Side-chain swaps in a minibinder against an Idiomarina Hpt domain-containing protein

The starting design was a 94-residue minibinder that set two helices and a loop against a mostly helical face of its target, an Hpt domain-containing protein from Idiomarina.

Target sequence: MTMKLSTVDFEKGLHHCDDVPSLYREVLQCYLGEFSPLIDEDALLASDNEAKIKIHTLKSLTATIGADTFSEFVGQVFNKWPSLTDSEKRQEIRQLNHFLFEVNQKVQHYCNENPQTD

Starting binder: MSEREQRRLIRDALRSARRMLRRYYPDVELDADPEDVDEVEIEVTPPEGNAASLRRVRRVLLIAFQINAVIDATLRARIIAGDLEREVTIDMNQ

In silico complex, binder last:
């Protein structure tokens, strides 16, 4: 079965967070705080260093939370970035944002069903 | 990014790491010297030096630095539990 790019394996993400639900929810909230505002393509085109930081952080956090297939796609964008034209960079960011929006919806849904008990 | 700003991010990451570790070990000590922002030396004193504790400390450090957007740094963590001492290296660029 082919896994969808926006699939989130929450059991795996929970395992990455030592099977502690409150820690996992904290990580998910931090992730949403950083990436619910979708990626600003003008900011990334203006600075390759900004792009490196943002894309690498996304790759790392999505792997941590259990979005492995999307994380792999993000890694491909990271690796290709220096060789892309500005037009190709915009196309990659728009595609990233499409899947990012879907991942964020699934993460938000999970957080709504698993609220912090503090 | 300036050394000053990088050091601030590292300090915030260390604060996050302490908070997260204290969920498991209320009395844990985490001490760090962020003078070298490229290679951060960290000491952590969990109550046990078993493999599970080492894995937990490593995971918490990695997560805490990820959520505070620290890149271009290597963490060298000494994990000290009683007579046991272990060192782990975490490359934030990988």
């Amino acid at each position: 079965m082919t896994m969808k790019l926006s699939t989130v394996d929450f059991e795996k993400g929970l395992h990455h967070c030592d099977d502690v639900p409150s820690l996992y929810r904290e990580v998910l909230q931090c992730y949403l705080g950083e990436f619910s505002p979708l990626i600003d393509e003008d900011a990334l085109l203006a600075s390759d260093n900004e792009a490196k930081i943002k894309i690498h952080t996304l790759k790392s956090l999505t792997a941590t939370i259990g979005a492995d297939t999307f994380s792999e796609f993000v890694g491909q964008v990271f690796n290709k970035w220096p060789s892309l034209t500005d037009s190709e960079k915009r196309q990659e960011i728009r595609q990233l944002n499409h899947f990012l929006f879907e991942v964020n919806q699934k993460v938000q849904h999970y957080c709504n069903e698993n609220p912090q008990t503090d | 990014m300036s050394e000053r700003e990088q050091r601030r991010l590292i300090r915030d990451a260390l604060r996050s790491a302490r908070r997260m570790l204290r969920r498991y070990y209320p009395d844990v000590e985490l001490d760090a010297d962020p003078e070298d922002v490229d290679e951060v030396e960290i000491e952590v004193t969990p109550p046990e030096g078993n493999a599970a504790s080492l894995r937990r400390v490593r995971r918490v450090l990695l997560i805490a630095f990820q959520i505070n957007a620290v890149i271009d740094a290597t963490l060298r963590a000494r994990i000290i539990a009683g007579d046991l001492e272990r060192e782990v290296t975490i490359d934030m660029n990988q």

On binder helix 1, R19 and R23 formed salt bridges with target E26, while M20 and Y24 covered target L23. On helix 2, R56 paired with target D18, and I63, Q66 and I67 lay against target C17, C30, S60, L61 and T64. In the following loop, I71 met target I53 and D72 paired with target K52. All structures and effects on binding described here were computational estimates, not measurements.

Step 1 made the mutant I67L with A69S; predicted target binding was enhanced. On helix 2, leucine kept the isoleucine's contact with target L61 and reached V27 in place of C30, although later models returned it to C30. In the loop, S69 gained a hydrogen bond to target T57, where alanine had made no stable contact. Either swap could have helped, and both were carried forward as the running best.

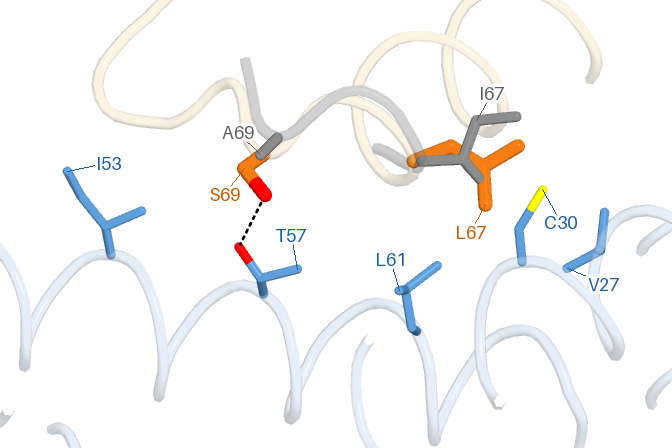
I67L and A69S near target V27, C30, T57 and L61, with old side chains gray, new ones orange and target residues blue. Here and below, any dashes link polar atoms that lie close in one sampled model; the discussion ignores those that don't recur across predictions.

Step 2 introduced L9R and R59K, and the binder's modelled hold became much tighter. On helix 1, R9 reached target I53, whereas leucine had lacked a lasting partner. On helix 2, K59 kept the arginine's hydrogen bond to the target H15 backbone and its salt bridge with D18, and also packed against D18. The added packing may explain the gain, though neither swap was tested alone. Both joined the running best.

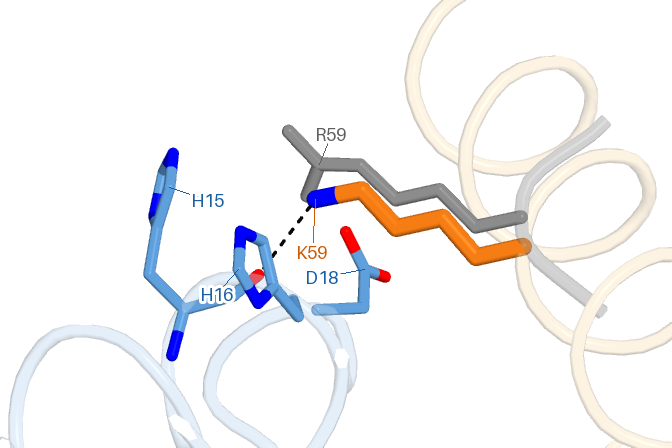
R59K beside target H15, H16 and D18.

In step 3, M1L with L67W seemed to diminish predicted affinity sharply. The binder's N-terminal M1 had touched target N49 and I53, and its L67 had sat against target C30 and L61. The variant could not be placed reliably on the target, so crowding by the bulky tryptophan was only a possible cause. Neither swap was kept.

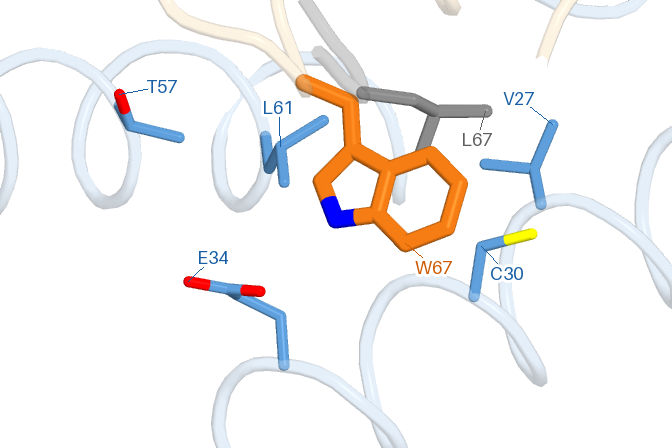
L67W with target V27, C30, T57 and L61.

With S16Y and E35D in step 4, computed affinity stayed about where it was. On helix 1, tyrosine only grazed target E26 and C30, where serine had made no stable contact. Binder loop position 35 engaged the target with neither acid. The pair apparently added little and was dropped.

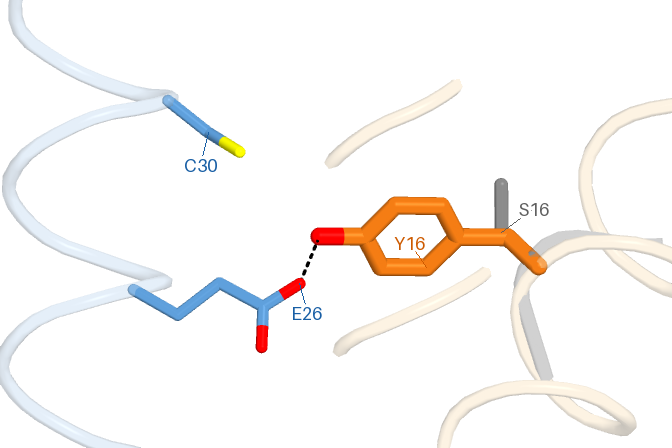
S16Y beside target E26 and C30.

Step 5 made the mutant S16Y with V57S; predicted binding was roughly preserved. This time the tyrosine hydrogen-bonded to target E26, while position 57 on helix 2 remained without a partner. Another bond to a glutamate already paired with arginines may have been worth little. The running best was unchanged.

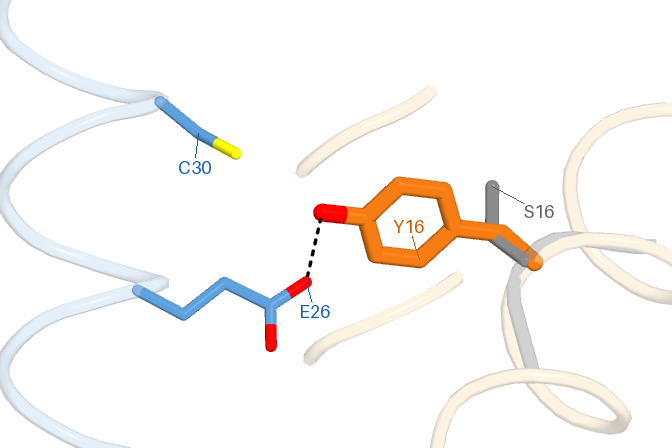
S16Y with target E26 and C30.

Step 6 introduced R9V and Y24M, both on helix 1, and the modelled hold became much looser. Valine lost the arginine's contact with target I53, as did binder M1. Methionine kept the tyrosine's contact with target V20 and added L23, but binder K59 lost its bond to target H15. The new nonpolar packing apparently could not offset these losses, and the pair was discarded.

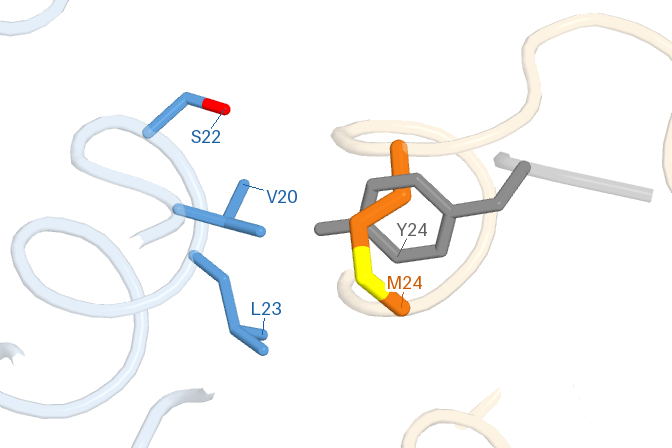
Y24M near target V20, S22 and L23.

In step 7, M1D with Q66Y appeared to lower predicted affinity greatly. Aspartate gave up the N-terminal contacts with target N49 and I53. On helix 2, tyrosine still lay against target S60 and L61 but lacked the glutamine's hydrogen bond to T64. Losses at either site could have been responsible, and neither swap was retained.

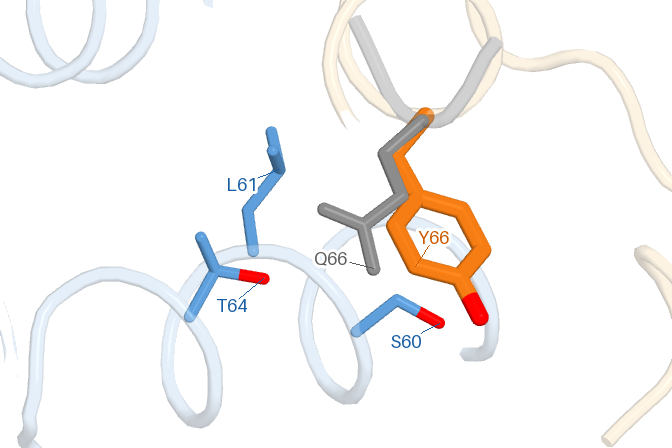
Q66Y beside target S60, L61 and T64.

With R56L and K59Q in step 8, computed affinity fell steeply. Both helix 2 positions lost their salt bridges to target D18, although leucine still touched it, and glutamine bonded to the backbone of target H16 instead of H15. This suggested that the acidic target loop favored positive partners. The running best stood.

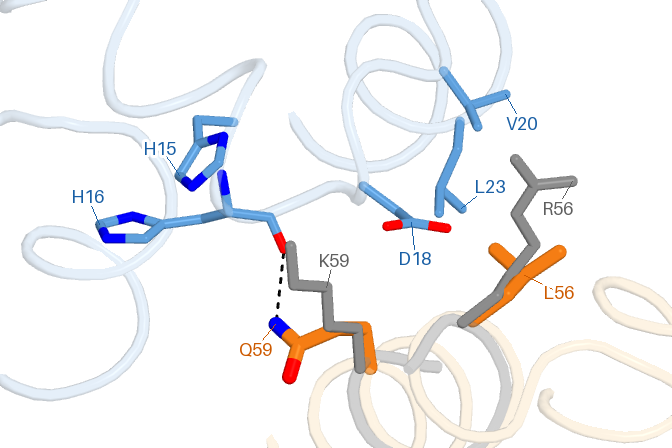
R56L and K59Q near target H15, H16 and D18.

Step 9 made the mutant I63V with S69R; predicted binding was greatly diminished. On helix 2, valine, one carbon smaller, kept target V27 but lost C17. In the loop, arginine exchanged the serine's hydrogen bond to target T57 for glancing contacts with E34, I53 and T57. A size mismatch at either position was plausible, and both swaps were dropped.

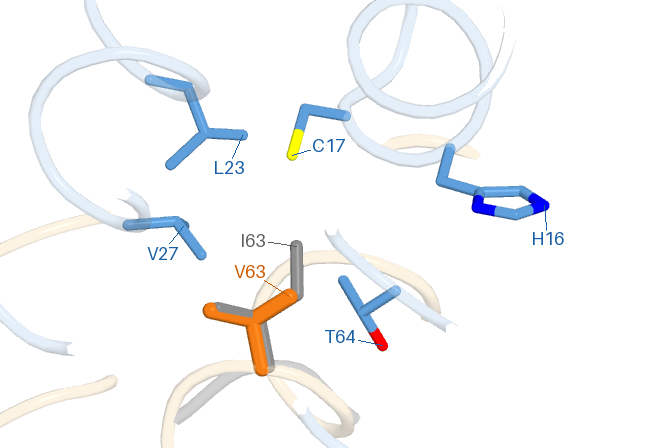
I63V among target C17, L23, V27 and T64.

Step 10 introduced Y24P and I63L, and the modelled grip loosened greatly. Proline lost the tyrosine's contact with target V20 and may have strained helix 1. Leucine, though the same size as isoleucine, met target T64 instead of C17 and V27, hinting that branching mattered. Neither was kept.

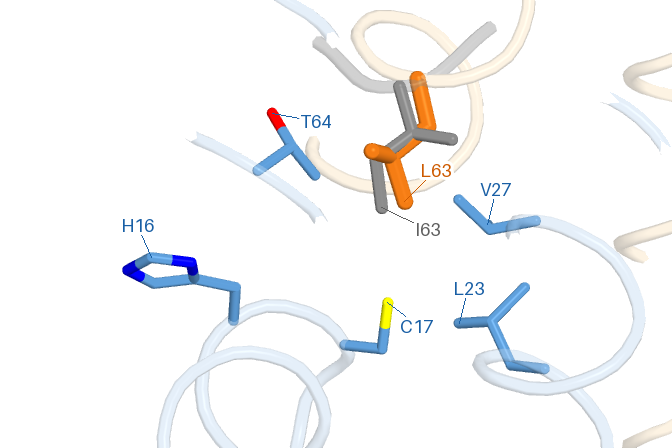
I63L with target C17, V27 and T64.

In step 11, R23K with I71L seemed to weaken predicted affinity severely. Lysine preserved the helix 1 salt bridge to target E26. In the loop, leucine retained target I53 and H56 but lost K52, which also lost its salt bridge with binder D72. The contacts pointed toward the loop without excluding a cost from lysine. The pair was set aside.

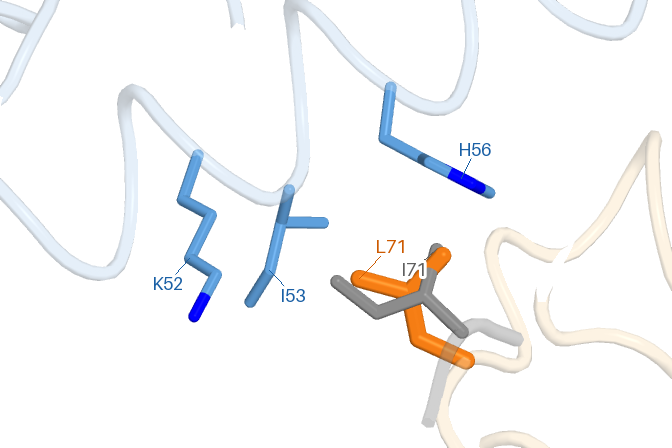
I71L beside target K52, I53 and H56.

With R9A and I71E in step 12, computed affinity dropped sharply, and no dependable binding arrangement emerged. Both original residues had rested on target I53. Shortening one and putting a charge on the other may have undermined that nonpolar contact. The running best was retained.

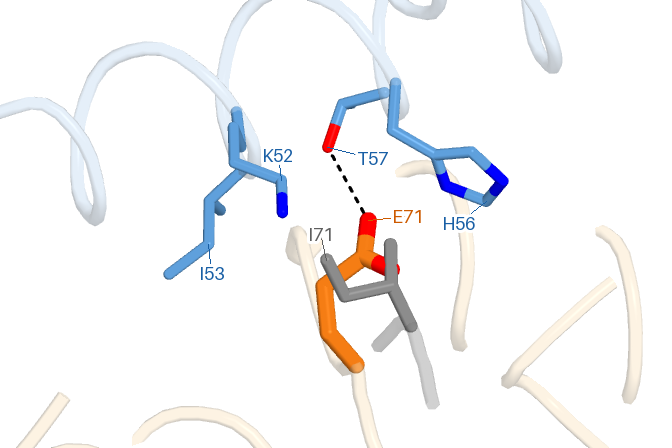
I71E with target K52, I53, H56 and T57.

Step 13 made the mutant Q66N with N93L; predicted binding was much reduced. The shorter amide at binder position 66 hydrogen-bonded to target S60 but no longer reached L61 or T64. In the binder's tail, positions 93 and 94 lost backbone hydrogen bonds to target H56 and K59, respectively. Either loss might have mattered, and both swaps were discarded.

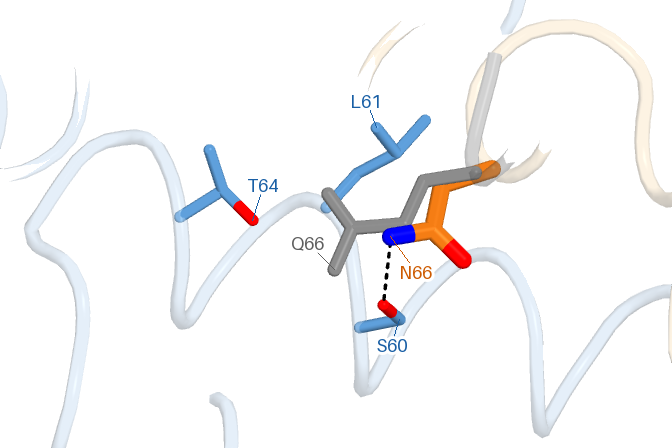
Q66N near target S60, L61 and T64.

Step 14 introduced L67I and M92W, and the modelled hold became far looser. Isoleucine kept target C30 but lost L61, while binder I63 and Q66 also shed packing. In the tail, tryptophan lay against target H56, which methionine had only brushed. Poorer seating of helix 2 was a plausible cause, but the reversion was not isolated. Neither swap advanced.

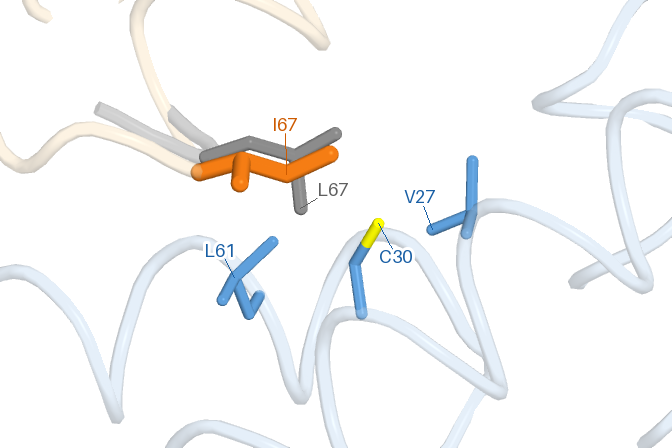
L67I beside target V27, C30 and L61.

In step 15, I63M with L67F appeared to cut predicted affinity steeply. Methionine traded target C17 for T64, and phenylalanine added target V27 and Y31 to the leucine's partners. However, binder R56, K59 and Q66 all lost contacts, suggesting that the new side chains displaced helix 2. The pair was dropped.

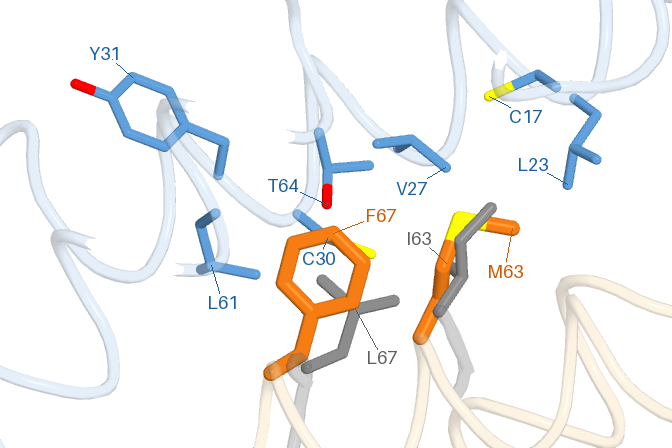
I63M and L67F among target C17, V27, C30, Y31, L61 and T64.

With R19Y and N93S in step 16, computed affinity fell far below that of the running best. On helix 1, tyrosine replaced a salt bridge to target E26 with a faint contact. Serine kept the tail's backbone bond to target H56, but binder Q94 lost its bond to target K59. The missing charge, a shifted tail or both may have contributed, and neither swap was kept.

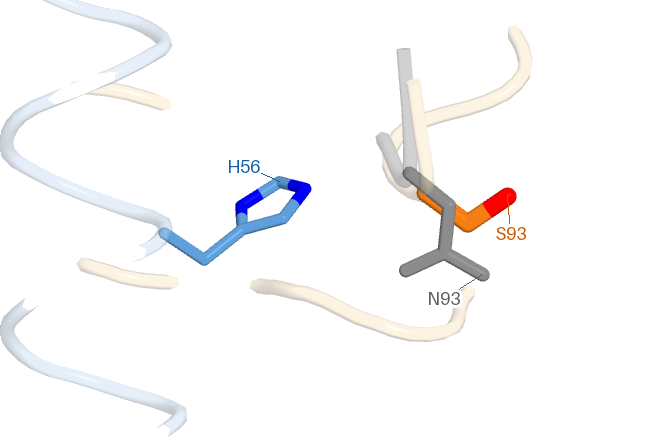
N93S beside target H56.

The best design overall came from step 2 and carried L9R, R59K, I67L and A69S. Its interface was modelled with confidence, and it was predicted to bind far better than the starting design.

Final binder: MSEREQRRRIRDALRSARRMLRRYYPDVELDADPEDVDEVEIEVTPPEGNAASLRRVRKVLLIAFQLNSVIDATLRARIIAGDLEREVTIDMNQ

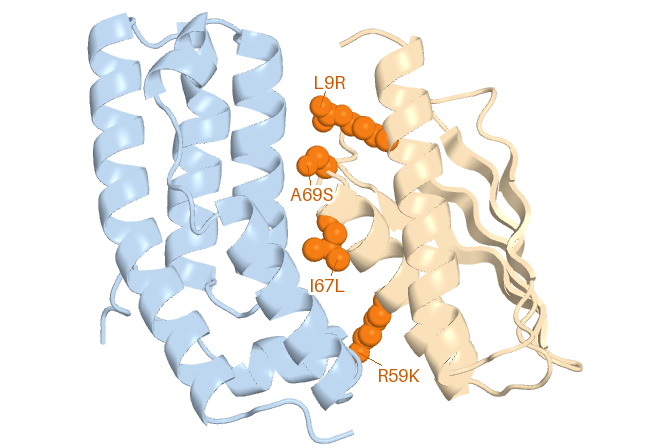
The whole final complex, with the target pale blue, the binder pale orange and the side chains changed by L9R, R59K, I67L and A69S as orange spheres.

Overall, the predictions favored medium-sized aliphatic side chains at the center of the interface: binder I63 against target C17 and V27, L67 against target C30 and L61, and I71 against target K52, I53 and H56. Around these, they favored hydrogen bonds from binder Q66 and S69 to target T64 and T57, long side chains at binder positions 1 and 9 reaching target I53, and a tail whose backbone met target H56 and K59. The preferred charges were complementary, with binder R19 and R23 facing target E26, binder R55, R56 and K59 facing target D18, and binder D72 facing target K52. Although paired swaps left individual effects uncertain, the predictions argued against aromatics at binder positions 66 and 67, reshaping 63 or 71, shortening 9 or 66, and removing the positive charges opposite the target's acids.